Substitutions in a nanobody designed against a RapZ C-terminal domain protein

The target was a RapZ C-terminal domain-containing protein from Desulfobulbaceae.

Target sequence: MTGYAGGDCSPGFEIFSFGYKHGPPEAECVIDVRFLPNAYWVPELRPRTGLDPEVAAHALDTETGRRFLVLLEPLVAFLVAEQIRAGKGGGRLAVGCTGGRHRSVAVVERLQRLLSGRFPSLRFRHRDIDKV

Starting nanobody, numbered sequentially along the chain: DVQLVESGGGLVQPGGSLRLSCAASGFTFSDYDMGWFRQAPGKEREFIGAINRLFGATFYAVSVKGRFTISRDNSKNTLYLQMNSLRPEDTAVYYCAAFRDTGSGKPMRIYWGQGTLVTVSS

Here is the predicted structure of the unmutated complex.
């Protein structure tokens, strides 16, 4: 880029959820979380989303979920920190499950709670949360 | 067609153990998450637990955690439920279930077996 780009700053690093059934994500890093317990087994949880604490607990308050989060948080923190250190705007990490409404949403919400205070420029989004 | 056939049900005394099997056919077994449900007379069908196709992770309803163990043998297309420390409250028809968690194709649904009766009584 020649010269200063008009004072406009690129958005910070973005972390977002998506559903594989709704098409591939546009991201440099993609994490498939379909190994987490699926809320579809429990009819009461199906119509809810990963924003609901009970759905999030189903996926994440499990041995597999806890193991995953212990590894995921430091990895994502490292990736965000390296993007900032390199001085590059943007950067996107996508978290995917089948529908993009339960497991991936729960993971992204947890990452928001864990990391947003440390990295105020982080953006969070749920691409497919309102899709069937 | 997906077929799930449960076996191993029967009468057992409180405190006893029983192992249920579910023979699966008509699909690629390793591609499916598998689960167990039960239905006691006059009650809604209750989720017991499931085993994920990826890495074999299991999770259980609170009512059975620590007493029941789910396993699968992909080479035999068979799902198992080991039930220990059985109580009269565990009396129910037990159903095998299969679910394909994929990002394409047909709408997601659970496929059901016909059930096997477990009676826990002295």

All structures and outcomes described here were predicted by a model, and none was measured in an experiment.

The first variant carried F59->L in the binder's CDR2, where phenylalanine had rested against target P37, W41 and H58. Computed binding stayed about the same. Leucine kept P37 and H58 but no longer reached W41, suggesting that this particular contact was dispensable. The starting design remained the template, the design on which further substitutions were made.

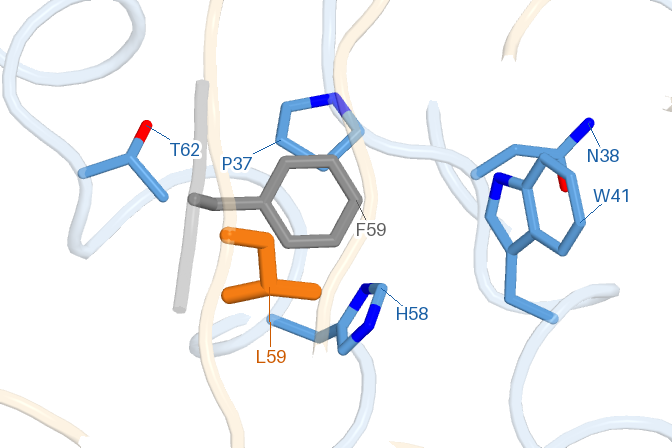
F59->L near target P37, W41 and H58, with the old side chain gray, the new one orange and target residues blue. Here and below, any dashes link polar atoms that lie close in one sampled model; a bond that most other predictions lack is treated as absent in the text.

Next came D33->E in CDR1 together with N52->T in CDR2. Binder D33 had touched target W41, while binder N52 had lain against target F35 and hydrogen-bonded to the backbone of R34 and F35. The pair was predicted to bind better and became the template. Glutamate packed against target N38 and W41 and hydrogen-bonded to both, while threonine kept the F35 contact but gave up the backbone bonds. Glutamate's extra reach is a plausible explanation, although neither substitution was tried alone.

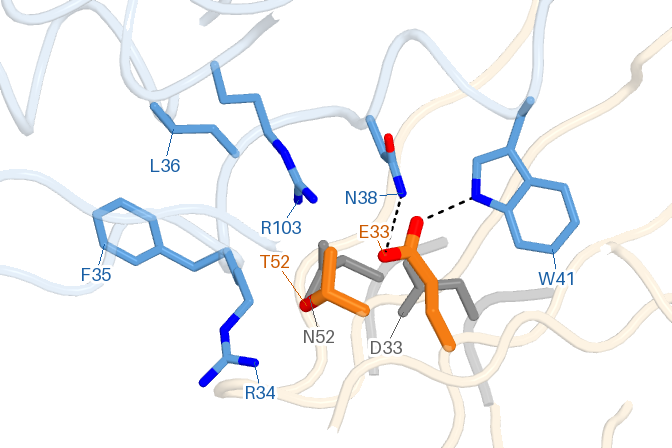
D33->E and N52->T with target R34, F35, N38 and W41.

A57->N replaced a CDR2 alanine that had sat against target F35. The calculation favored it, and it joined E33 and T52 in the template. Asparagine made a hydrogen bond to the F35 backbone, and binder F59 regained a contact with target H58 that had lapsed in the previous step. The amide probably helped by satisfying a backbone group, which a methyl cannot do.

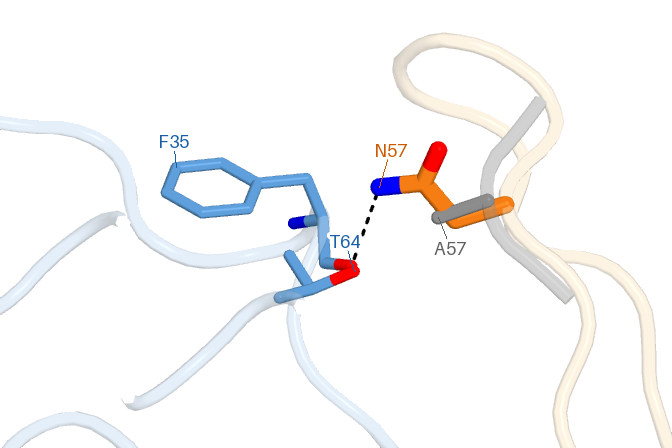
A57->N with target F35 and T64.

In CDR3, R109->K exchanged an arginine that had only grazed target Y40. It was predicted to be tolerated, with no clear gain, and was not carried forward. Lysine kept the positive charge and was just as peripheral, so the target probably saw little difference.

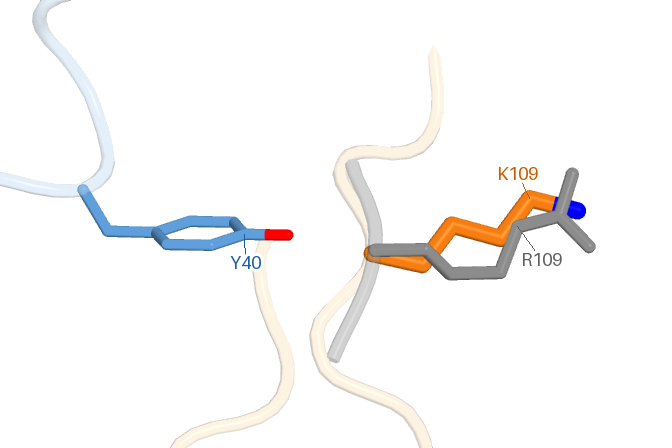
R109->K beside target Y40.

L54->H in CDR2 was combined with F99->P in CDR3. The leucine had contacted target D32, R34 and F35, and the phenylalanine target Y40, W41 and T98. Computed binding fell sharply, and the template was kept. Histidine traded the leucine's packing for a hydrogen bond to D32, while proline retained Y40 and W41 but lost T98. Reduced nonpolar contact or proline's constraint on the backbone could have been responsible, and the two substitutions cannot be separated here.

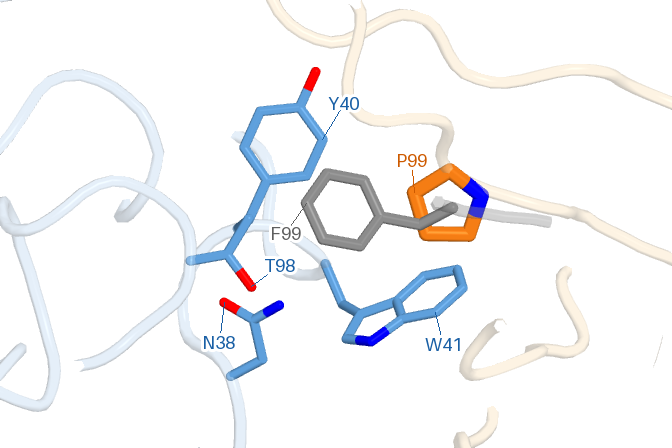
F99->P with target N38, Y40, W41 and T98.

T102->G removed a CDR3 side chain that had made only glancing contact with target R34. The variant was predicted to bind worse and was set aside. Glycine stayed at the fringe of R34, so the contacts do not explain the result. It may have made the loop too flexible.

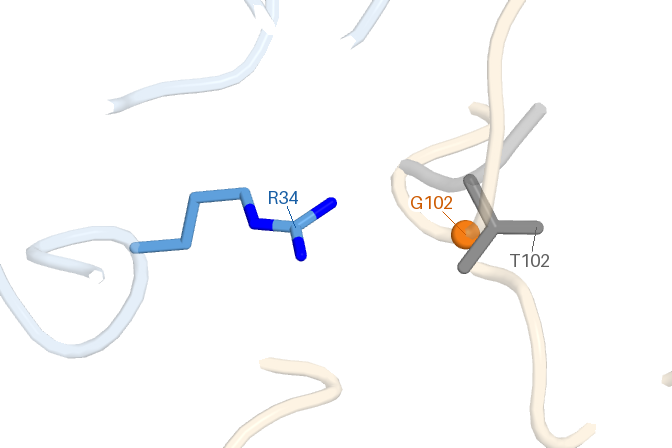
T102->G beside target R34.

M108->Q altered a CDR3 methionine that had nestled among target K21, Y40 and G99, with its backbone hydrogen-bonded to Y40. The calculation strongly disfavored it. Glutamine kept the K21 and Y40 contacts and added a hydrogen bond to K21, but lost G99. The bonds from binder G105 to target K21 and from binder N57 to target F35 also disappeared. This spot seems to suit a nonpolar side chain better than an amide of similar length, and methionine stayed.

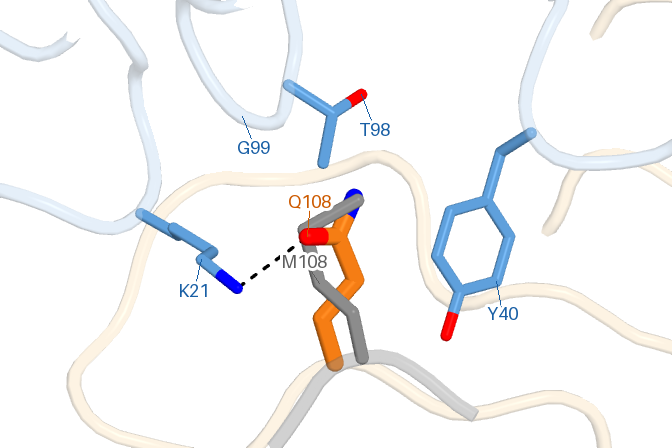
M108->Q with target K21, Y40, T98 and G99.

T102->G then returned alongside K106->R, also in CDR3. The threonine had brushed target R34, and the lysine target K21. By the model, this variant was less likely to bind than the template. The arginine's backbone hydrogen-bonded to K21, while glycine remained marginal to the interface. Since T102->G alone had fared similarly, it was the likelier cause.

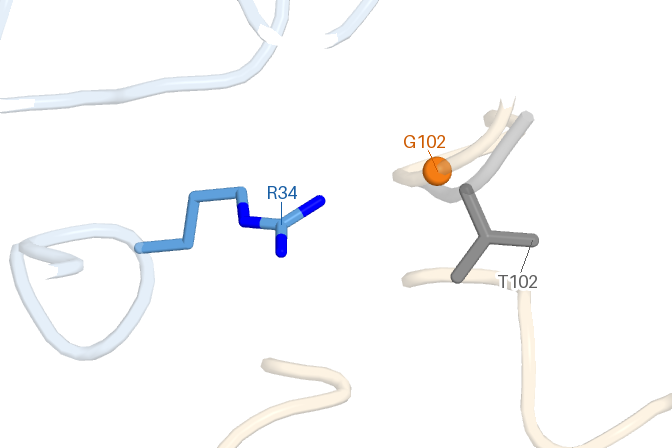
T102->G in the paired variant, with target R34.

E33->K reversed the charge of the CDR1 residue that had packed against and hydrogen-bonded to target N38 and W41. It was predicted to be severely damaging. The model could not place this variant on the target reliably, so no new contacts could be read. Lysine cannot accept hydrogen bonds as glutamate does, and nearby target R103 may have repelled it. The template kept E33.

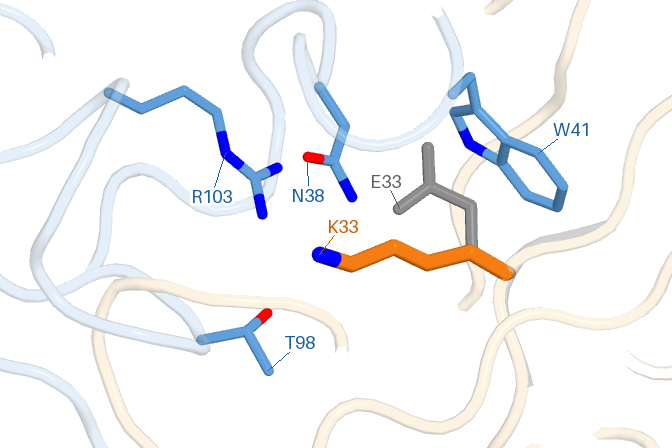
E33->K laid onto the template's pose, with target N38, W41, T98 and R103.

Another CDR3 variant joined D101->S with G103->D. Binder D101 had hydrogen-bonded to target T98 and, through its own backbone, to target R34, while the glycine had scarcely reached target K21. Computed binding went down, and neither substitution was kept. Serine preserved a bond to T98 but not to R34, and the new aspartate touched target Y20 and formed a salt bridge with R34. These gains apparently did not repay the loss of the original aspartate, the glycine's backbone freedom, or both.

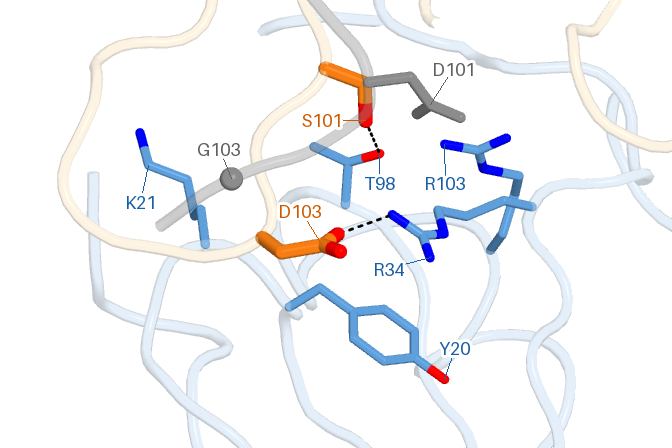
D101->S and G103->D with target Y20, K21, R34, T98 and R103.

R53->S replaced a CDR2 arginine whose positive charge had sat close to that of target R34. The variant was predicted to bind worse, so arginine stayed. Serine found no consistent partner on the target. Removing a repulsion would ordinarily help, and the contacts offer no explanation for the decline, though arginine might have supported the binder's own loops.

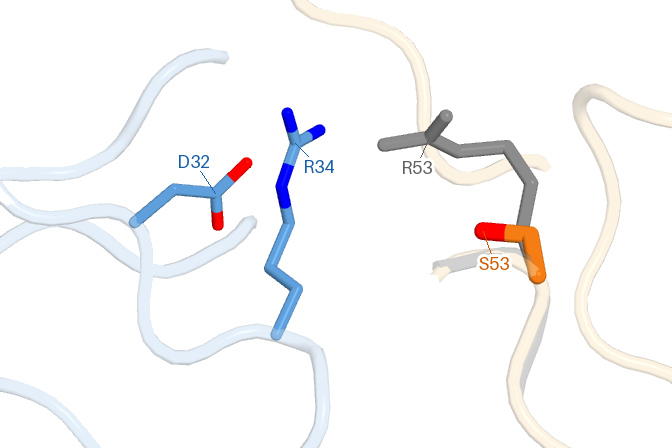
R53->S with target D32 and R34.

D101->S was next paired with G105->P. The aspartate had bonded to target R34 and T98, and the CDR3 glycine had shared a backbone-to-backbone hydrogen bond with target K21. By the model, the pair was much less likely to bind. Serine held only the R34 bond, and proline barely met K21. Proline lacks a backbone NH and cannot adopt many of glycine's conformations, which could explain the missing K21 bond, but the serine may share the blame for the outcome.

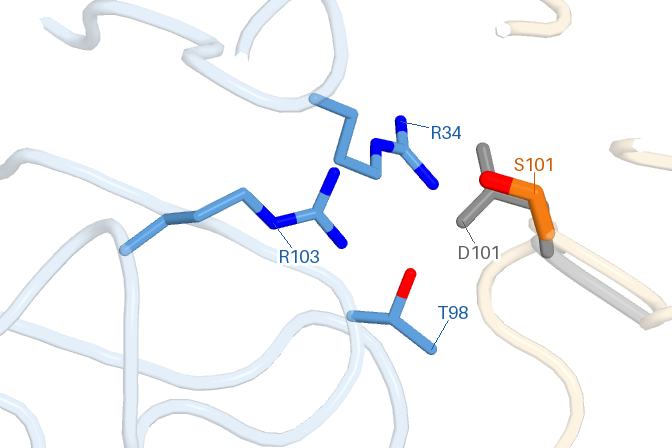
D101->S with target R34, T98 and R103.

Another variant combined F99->A with D101->S, changing the ring that had lain against target Y40, W41 and T98 and the aspartate bonded to target R34 and T98. It was heavily disfavored by the calculation. Alanine reached only W41, while serine bonded to R34 and T98 through its backbone. A gap left by the ring is a reasonable explanation, possibly compounded by the lost negative charge.

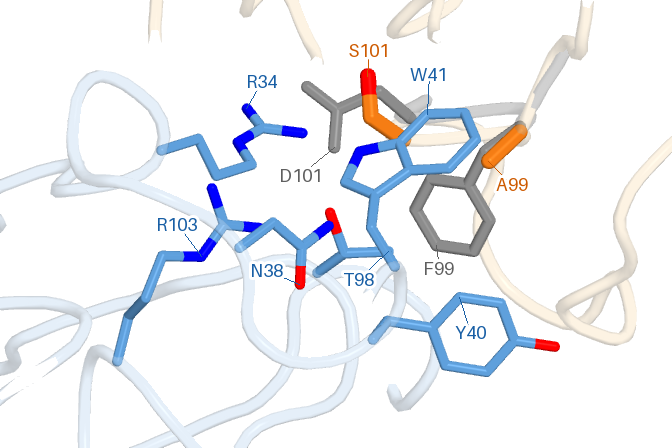
F99->A and D101->S with target R34, Y40, W41 and T98.

D101->Q changed only the aspartate that had bonded to target R34 and T98. Computed binding dropped steeply. Glutamine kept the backbone bond to R34 and leaned against that residue, but lost the bond to T98. Together with the serine variants, this suggested a preference for a short, acidic side chain, which can bond to T98 while complementing the positive charge of target R34 and R103. Aspartate remained in the template.

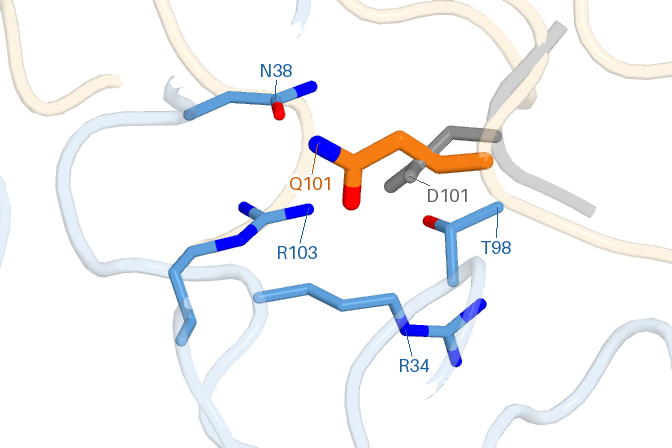
D101->Q with target R34, N38, T98 and R103.

F99->A was also tried with G103->D. The phenylalanine had contacted target Y40, W41 and T98, and the glycine had skimmed target K21. This variant was predicted to bind far worse. Alanine again touched only W41, the new aspartate had no lasting partner this time, and binder E33 lost its hydrogen bond to target N38. Every variant lacking F99 had fared badly, which points to the ring's importance, although each carried a second substitution.

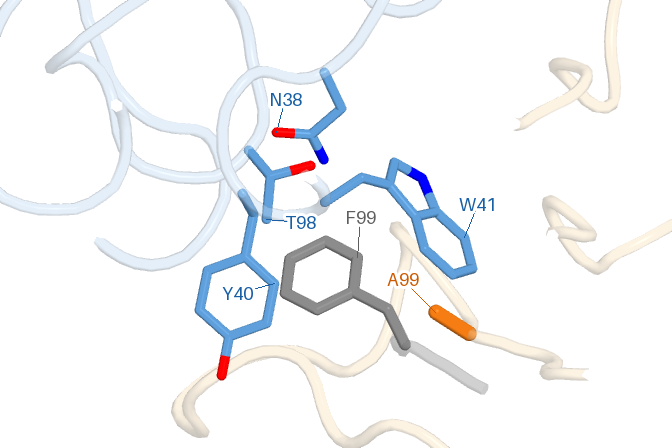
F99->A with target N38, Y40, W41 and T98.

M108->G removed the side chain that had fitted against target K21, Y40 and G99. It was predicted to be highly damaging and was dropped. The backbone bond to Y40 survived, but the packing vanished, as did the bond between binder G105 and target K21. Glutamine had cost that same bond, so methionine may both fill this space and hold the neighboring loop in position.

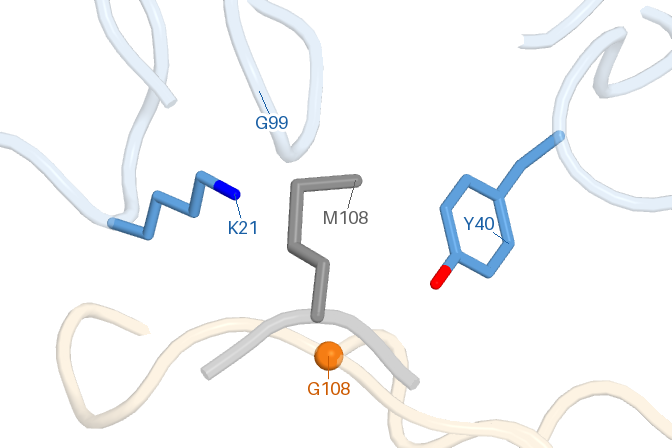
M108->G with target K21, Y40 and G99.

K106->R was tried alone, at the lysine that had lightly touched target K21. Computed binding was essentially unchanged, and the template stood. Arginine made equally little contact, which supports the view that T102->G caused the decline when the two were paired.

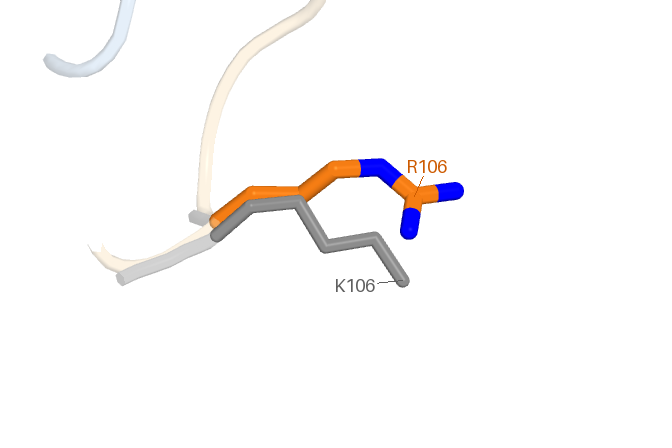
K106->R, with no target residue close enough to be drawn.

The best design overall carried D33->E, N52->T and A57->N. It was predicted to bind far better than the starting nanobody, and its interface was modelled with confidence.

Final sequence: DVQLVESGGGLVQPGGSLRLSCAASGFTFSDYEMGWFRQAPGKEREFIGAITRLFGNTFYAVSVKGRFTISRDNSKNTLYLQMNSLRPEDTAVYYCAAFRDTGSGKPMRIYWGQGTLVTVSS

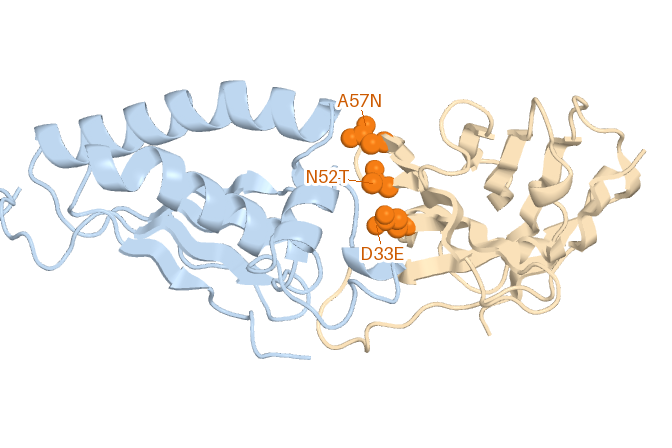
The whole final complex, with the target pale blue, the binder pale orange and the substituted side chains E33, T52 and N57 as orange spheres.

The predictions favor a binder that covers this target's aromatic residues with nonpolar side chains. Target W41 was surrounded by binder F37, F47, A50, F59, A97, F99 and I110, target Y40 by binder F99, M108 and I110, and target F35 by binder T52, L54 and F55. Around that packing, they favor well-placed hydrogen bonds: glutamate at binder position 33, introduced with T52, reaching target N38 and W41; asparagine at 57 meeting the target's F35 backbone; and aspartate at 101 bonding to target T98.

They also favor keeping the binder's long, nonpolar M108 and, on the weaker evidence of paired substitutions, the ring of F99, the leucine at 54 and the glycines at 103 and 105. Binder R53 and T102 were worth keeping for reasons their contacts did not reveal, whereas leucine at 59 and swaps between lysine and arginine at 106 and 109 were tolerated. The changes to avoid, by the model, are a positive charge at 33, loss of the acid at 101, a polar or absent side chain at 108, glycine at 102 and, probably, proline at 99 or 105.